User: The target is the NADH-FMN oxidoreductase RutF, a flavin reductase of the DIM6/NTAB family from Pseudomonadota.

Target sequence: MTGTDIDVPGFWKAIGNRAVGAAVVAAAGEQGWAGFLALSATHLSARPPRIMVSIDAGTSALSALREGRCFSVSYLPANRQDLVAVFSGKAGLKGAERFTTAVWKPLATGAPVLEGAVGAFDCRLDEIIERDGTVIAVGTLSGVVADPSAEPLVTFRGGYYRLAPLAPDSAG

Starting binder: GDAGRKALLEYVLDNVRDYAKHIFLPEHELRMAFRALVQDFKDKNPELGIVLTEDQIESMFDMAQEAYDEAR

Predicted starting complex, target first:
């Protein structure tokens, strides 16, 4: 990117330069489980332990977060690219149907967590902050799980990647 | 008018096809990007007086999603 100004078309292309672990955000609402693929989940604070996620206000799963007062964040393993298609909307599955191609287990809040996730957060929903058609969901952790043997699925510039460790002495 | 809405659609589709080459956007983030493109076009072309019904917005997003998916 060589320009000095940020315009609307350029913003989203620039965001693609972030290497980001793909995650599913999910909740249990009155109509069952709902979830979507999220690339914006990140820590807010450690004391108390908090996660935040930006979400388009029109996202159908948002009602499940509000109703259940919960959400989970499950970071996808590299061998589960199929879940990207499911939770990004490309596989044509909606609502609870999205949970039929993997094993999901609710934890303390009731939000479904992916079995085999690289790492996952189980959150009580603290608040929704609204900004111009986007919301920020803020949650306090009730629990965490991890699979130390799992490799993350990473998105970068529109592609999917695994990680490879750098050689220790090549950083020189 | 119809000409303004057609120009808006072309702007949206061209940009989301280009996004498909540069960033992975799950559905809810594509909707954020779509809303920003619509408003950006309106801001740059206020004389066109573009007004969209909710049904027109939904139809245009469906086309944007399809174009994004096809270009990936």
């Amino acid at each position: 990117m060589t320009g000095t100004d940020i315009d609307v078309p350029g913003f989203w292309k620039a965001i693609g330069n972030r290497a980001v672990g793909a995650a599913v955000v999910a909740a249990a609402g009155e109509q069952g489980w709902a979830g979507f693929l999220a690339l914006s989940a990140t820590h807010l604070s450690a004391r108390p332990p908090r996660i935040m996620v930006s979400i388009d206000a029109g996202t159908s799963a948002l009602s499940a977060l509000r109703e259940g007062r919960c959400f989970s964040v499950s970071y996808l393993p590299a061998n589960r690219q199929d879940l990207v298609a499911v939770f990004s909307g490309k596989a044509g599955l909606k609502g609870a149907e999205r949970f039929t191609t993997a094993v999901w287990k609710p934890l303390a809040t009731g939000a479904p967590v992916l079995e085999g996730a690289v790492g996952a957060f189980d959150c009580r929903l603290d608040e929704i902050i609204e900004r111009d058609g986007t919301v920020i969901a803020v949650g306090t952790l009730s629990g965490v799980v991890a699979d130390p043997s799992a490799e993350p699925l990473v998105t970068f510039r529109g592609g999917y990647y695994r990680l490879a460790p750098l050689a220790p002495d090549s950083a020189g | 008018g119809d000409a303004g809405r057609k120009a808006l659609l072309e702007y949206v589709l061209d940009n989301v096809r280009d996004y498909a080459k540069h960033i992975f956007l799950p559905e809810h983030e594509l909707r954020m990007a779509f809303r920003a493109l619509v408003q950006d076009f309106k801001d740059k072309n206020p004389e066109l007086g573009i007004v969209l019904t909710e049904d027109q917005i939904e139809s245009m997003f469906d086309m944007a999603q399809e174009a994004y998916d096809e270009a990936r």

Advisor: All structures and binding outcomes discussed here are computed predictions, not measurements.

User: With the starting binder as the reference, what does L25F/R31K/M32Q/R35T do?

Advisor: It is predicted to be harmful. F25 still rests on target W12, but the second helix loosens its hold. K31 loses target D56, Q32 keeps W12 but leaves D56 and T134, and T35 gives up both the salt bridge to D56 and the backbone hydrogen bonds to target D132 and G133. These losses around D56 are a likely cause, though no single substitution can be blamed.

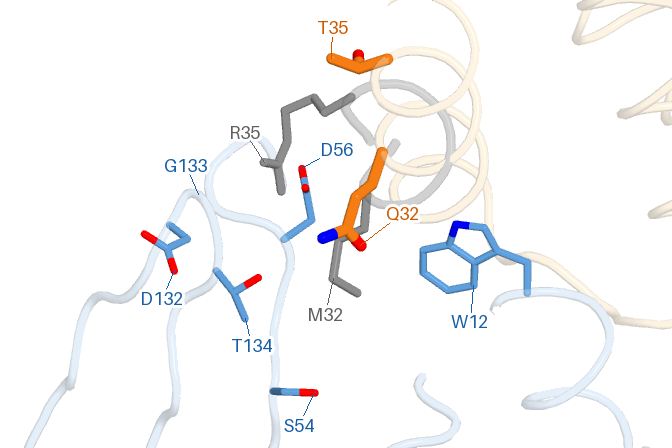
M32Q and R35T near target W12, D56, G133 and T134, with old side chains gray, new ones orange and target residues blue. These views use one predicted model apiece and draw its polar contacts as dashes; only those that persist from model to model count as bonds in the text.

User: What about I23M/F24T/E27Q/A33L, in the first loop and second helix?

Advisor: This variant comes out far behind in the prediction. It cannot be placed reliably on the target, so only the old contacts offer clues. I23 lies against target W12, I15 and G16, F24 covers a largely hydrophobic patch, E27 pairs with target R98, and A33 touches W12. Lost packing, a lost charge or crowding could each contribute.

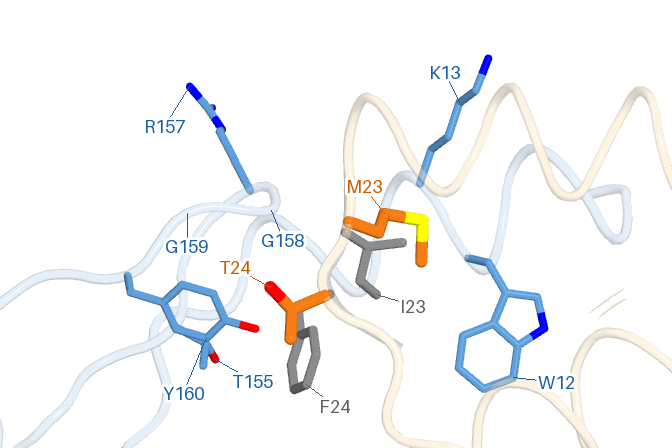
F24T and I23M with target W12, K13, T155 and Y160.

User: How does Y19I/R35Q/L37W/R72N fare?

Advisor: Predicted binding is much weaker, again without a trustworthy bound arrangement. In the reference, Y19 contacts target V8, P9, W12 and K13, binder L37 touches P9, R35 pairs with target D56, and the terminal R72 hydrogen-bonds to target G158 and Y160. Several separate footholds change together, so their importance cannot be ranked.

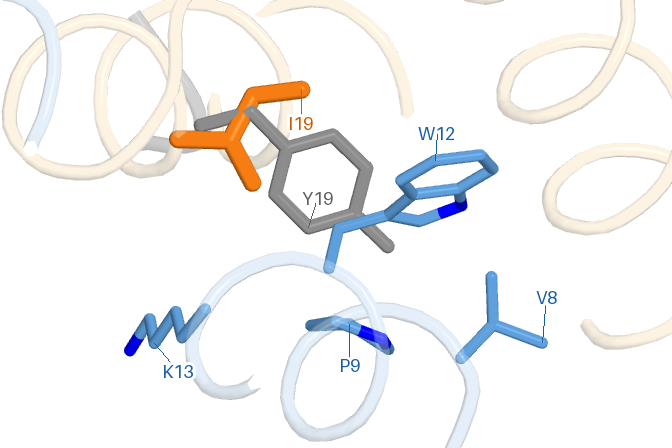
Y19I with target V8, P9, W12 and K13.

User: And the loop substitution F24M alone?

Advisor: It is predicted to be harmless. F24 touches target L37, L39, V84, S88 and T155, whereas M24 keeps just L39 and V84, and binder E29 and M32 pick up packing nearby. A flexible hydrophobic chain apparently serves about as well as the ring. The reference is unchanged.

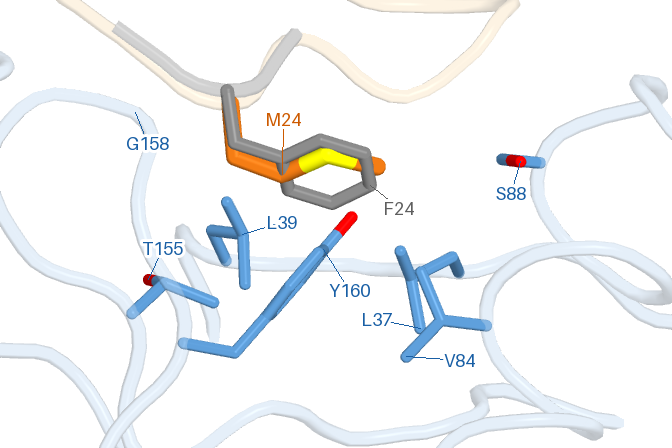
F24M with target L37, L39, V84, S88 and T155.

User: What happens with E29L, early in the second helix?

Advisor: The prediction is neutral. E29 only grazes target W12, L39 and S40. Leucine settles against L39, a natural hydrophobic partner, but binder H28 loses its hydrogen bond to the backbone of target D56. The gain and loss may cancel, and E29 stays.

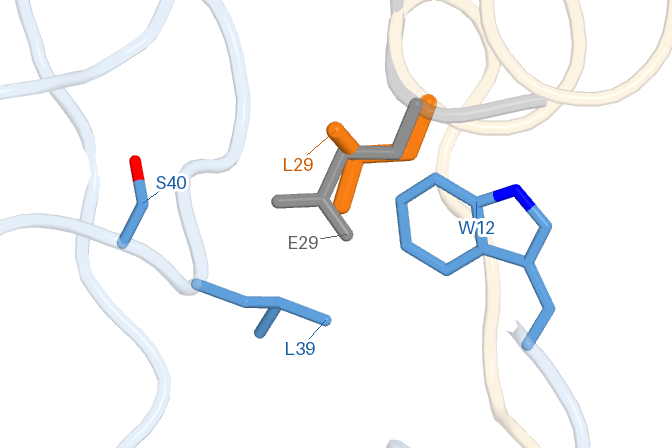
E29L with target W12, L39 and S40.

User: What is the effect of Y19F/I23V, in the first helix and the loop after it?

Advisor: The pair outperforms the reference in silico. Without the hydroxyl, F19 forgoes hydrogen bonds to the backbone of target V8 and P9, yet still packs on P9, W12 and K13. The shorter V23 leaves W12 and keeps target I15 and G16. Trimming both side chains may let them seat more comfortably, but the contacts show no obvious gain. Both are carried into the new reference.

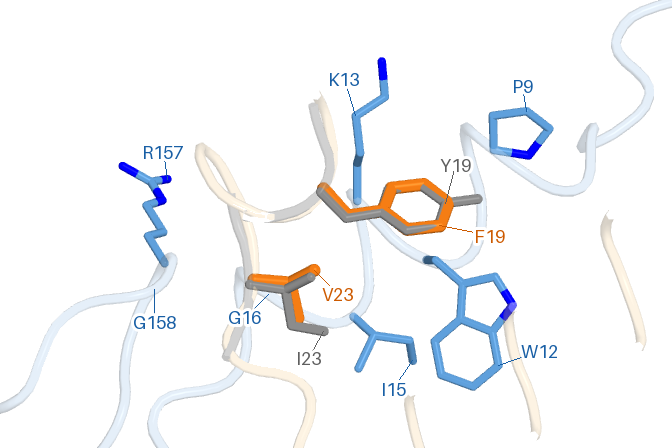
I23V and Y19F with target P9, W12, K13, I15 and G16.

User: How about H28N, in the second helix?

Advisor: It is predicted to be beneficial. H28 lies against target F36 and T59. Asparagine keeps F36, adds target I55, and hydrogen-bonds to T59 and to the backbone of target S54 and D56. Nearby, binder E29 gains packing on target W12 and L39, and R31 on target G58. A short amide that both donates and accepts hydrogen bonds seems well matched to this stretch of target backbone. N28 joins the reference.

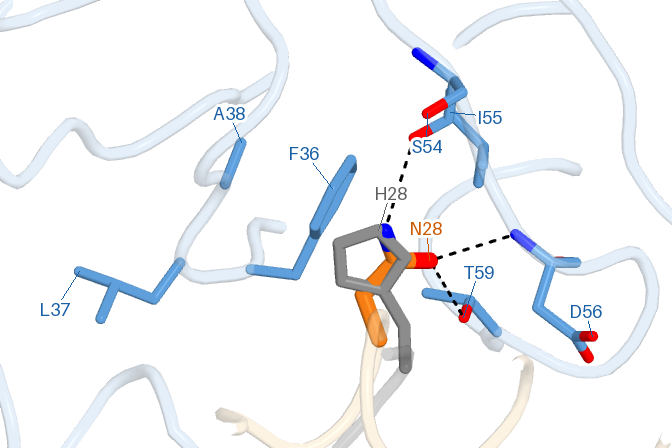
H28N with target F36, S54, I55, D56 and T59.

User: What does H22Y/F34V/E54D/D69F give?

Advisor: It comes out ahead in the prediction. Y22 packs on target K13 and F69 on target K90, as their predecessors do, while binder positions 34 and 54 have no lasting target contact before or after. Binder V23 also touches target I15, a contact it loses on the arrival of N28. Aromatic rings can lie along a lysine's hydrocarbon stem, but such similar contacts leave the source of the gain unclear. All four substitutions enter the reference.

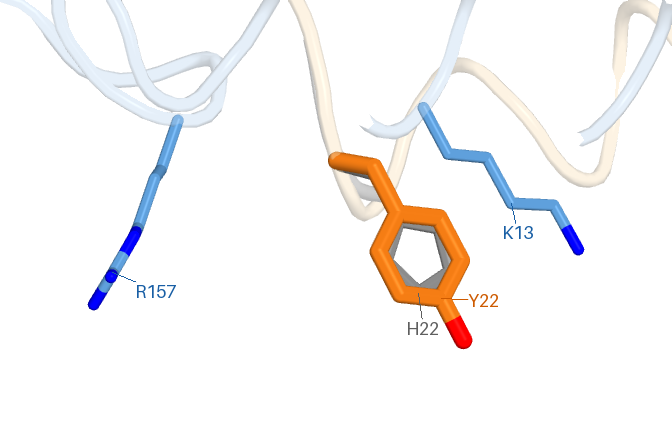
H22Y with target K13 and R157.

User: What if F19Y/Y22H/V23I/F69D restores those starting residues?

Advisor: Predicted binding is weaker. Y19 hydrogen-bonds to the backbone of target P9 but loses K13, and I23 trades target I15 and G16 for W12. H22 and D69 keep their lysine partners, while binder A36 and L37 lose target V8. This fits the earlier advantage of F19 with V23 without isolating it, and shows that an added hydrogen bond need not bring a better prediction.

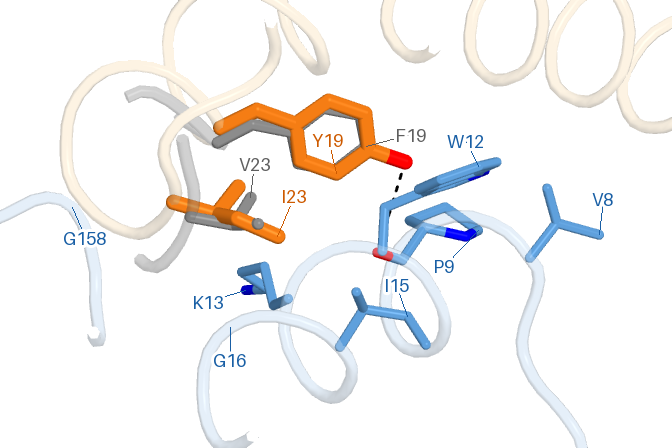
V23I and F19Y with target P9, W12, K13, I15 and G16.

User: How does F24P/N28Q/M32E/F69Y compare?

Advisor: It underperforms badly in silico. P24 touches target L39 and T155 but loses the ring's contacts with target L37, V84, S88 and Y160. The longer Q28 keeps the backbone hydrogen bonds but loses the one to target T59. E32 leaves target S54 and I55 and puts a carboxylate beside D56, which is probably unfavorable. Y69 adds a hydrogen bond to target S88, evidently not enough to compensate.

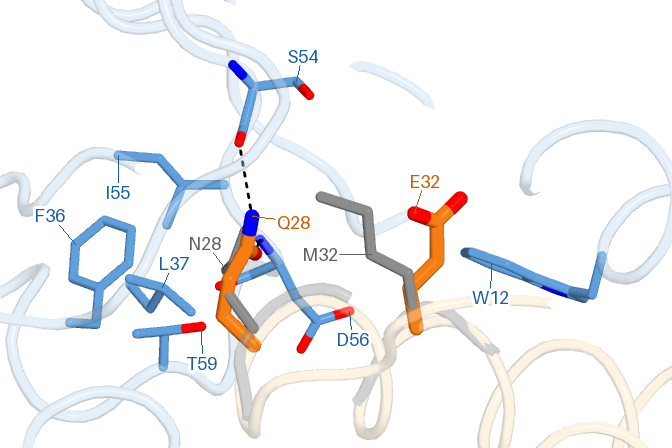
N28Q and M32E with target W12, S54, I55, D56 and T59.

User: And D18E/F24P/E29Q/F69Y?

Advisor: This set is predicted to be deleterious. In the first helix, E18 preserves the salt bridge to target K13 and adds packing there. P24 again leaves much of its patch uncovered, and Y69 again bonds to target S88. Q29 still touches target L39 but loses W12 and the hydrogen bond to the L39 backbone. Proline, small and restrictive for a loop, is a plausible culprit, though it is not tested alone.

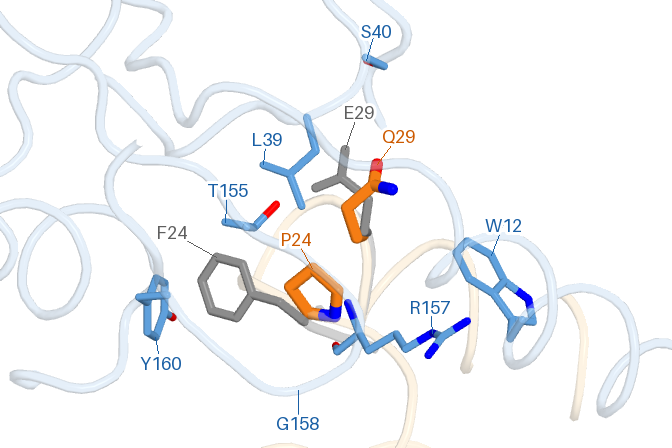
F24P and E29Q with target W12, L39, T155 and Y160.

User: What does R31E do in the second helix?

Advisor: It comes out behind in the prediction. R31 lies along target D56, G58 and T59. Glutamate gains a hydrogen bond to T59, but loses G58 and brings a negative charge close to D56. Repulsion between the acids likely outweighs the new bond.

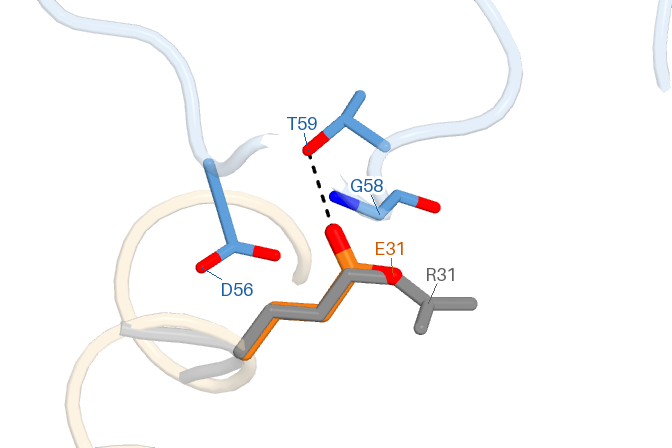
R31E with target D56, G58 and T59.

User: What about N28F?

Advisor: It is predicted to be very harmful. The ring touches target F36 and T59 but cannot make asparagine's hydrogen bonds to target S54, D56 and T59. Binder E29 also loses its packing on target W12 and L39, and R31 on G58. Together with the histidine comparison, this suggests a site that favors a small polar group over a ring.

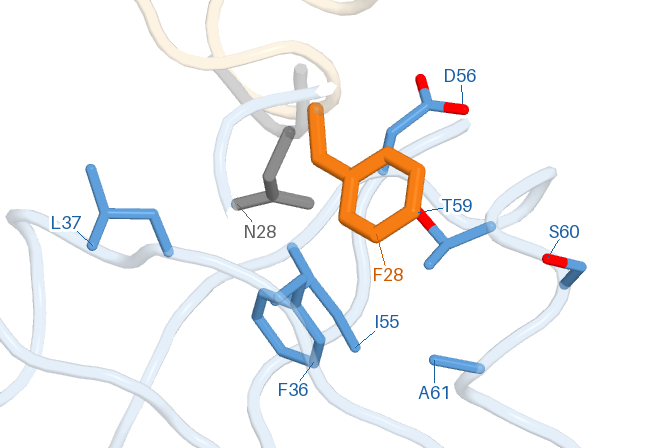
N28F with target F36, I55, D56 and T59.

User: How does R35Q/L37F/D40T/R72T turn out?

Advisor: Predicted binding is far weaker. Q35 hydrogen-bonds to the backbone of target D132, but loses G133 and the salt bridge to D56. F37 keeps target V8 and P9, whereas T40 only brushes V8. T72 drops the hydrogen bonds to target G158 and Y160. Losing the long reach of both arginines is a reasonable explanation, although their separate effects are unknown.

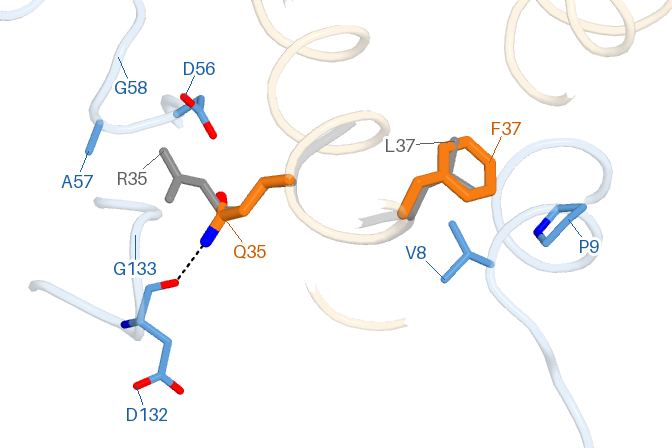
R35Q and L37F with target V8, P9, D56, D132 and G133.

User: What about F69E, in the third helix?

Advisor: It makes no real difference in silico. Glutamate packs on target K90 just as phenylalanine does. Around target S88, binder F24 loses contact, while E27 gains packing and Q65 a backbone hydrogen bond. Position 69 apparently does not need a ring, and the reference keeps F69.

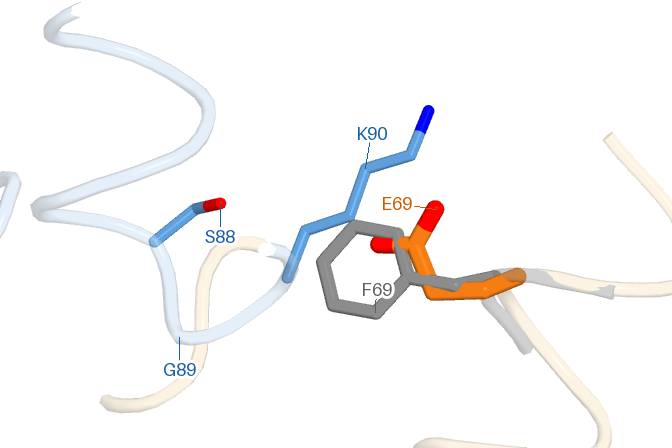
F69E with target S88, G89 and K90.

User: And R5K/Y22H/K42M/I57K?

Advisor: The combination is predicted to be neutral. Binder positions 5, 42 and 57, one in each helix, make no persistent target contact with either side chain. H22 packs on target K13 as Y22 does, suggesting that either ring serves. The reference stands.

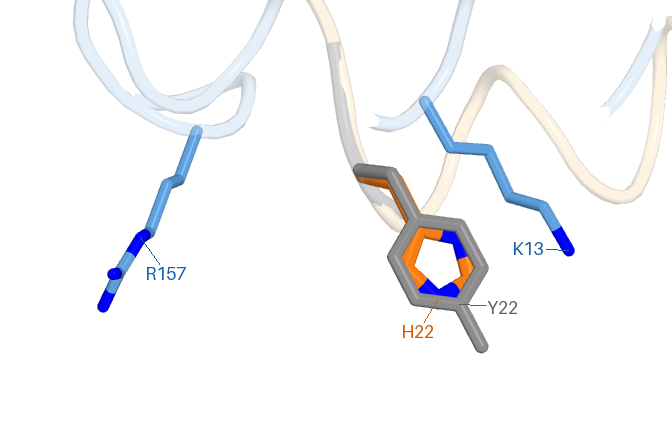
Y22H with target K13 and R157.

User: What does M32A/L37I do in the second helix?

Advisor: It underperforms the reference in silico. M32 spans target W12, S54, I55 and D56, while alanine reaches only W12. I37 keeps target V8 but loses P9, and binder R35 loses its hydrogen bond to the backbone of target G133. Reduced packing is the likely cost, and either substitution could contribute.

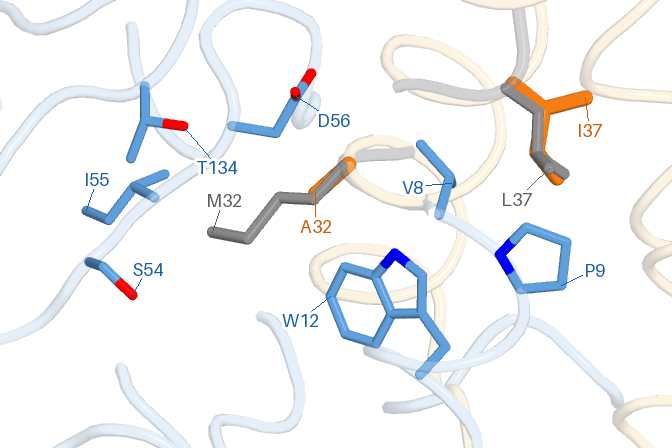
M32A and L37I with target V8, P9, W12, I55 and D56.

User: Which design is best overall, and what does this target want from a binder?

Advisor: The best carries Y19F/H22Y/I23V/H28N/F34V/E54D/D69F. It comes out far ahead of the start in the prediction, with a confidently modelled interface.

Final binder: GDAGRKALLEYVLDNVRDFAKYVFLPENELRMAVRALVQDFKDKNPELGIVLTDDQIESMFDMAQEAYFEAR

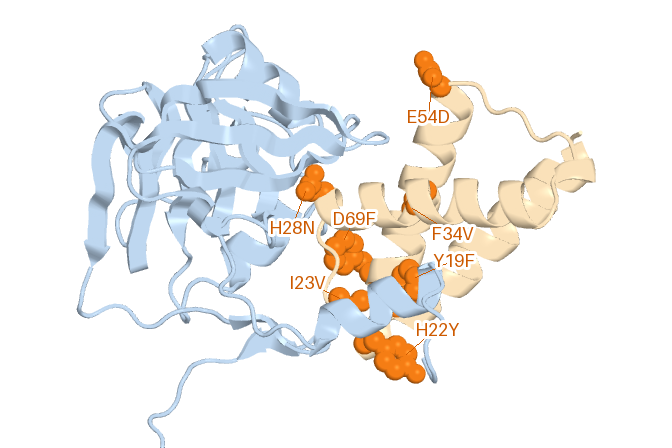
The whole final complex, with the target pale blue, the binder pale orange and side chains that differ from the start as orange spheres.

The predictions favor a small polar side chain at binder position 28, where asparagine hydrogen-bonds to target S54, D56 and T59. They also favor positive charge near target D56, supplied by R31 and R35. The evidence is direct for positions 28 and 31, while R35 changes only in combinations.

Around this polar center, they favor fitted hydrophobic packing: F19 with V23 along the target helix from P9 to G16, M32 between target W12 and I55, and phenylalanine or methionine at position 24 near target V84. Binder L37 on target V8 and P9, the salt bridges from D18 to target K13 and E27 to target R98, and the hydrogen bonds of R72 are worth retaining, though none is tested alone. Positions 22, 29 and 69 allow some variety.

The predictions argue against a bulky hydrophobic ring at 28 and an acid at 31. Less certainly, they argue against proline or threonine at 24, a small or polar residue at 32, and shortening the arginines at 35 and 72.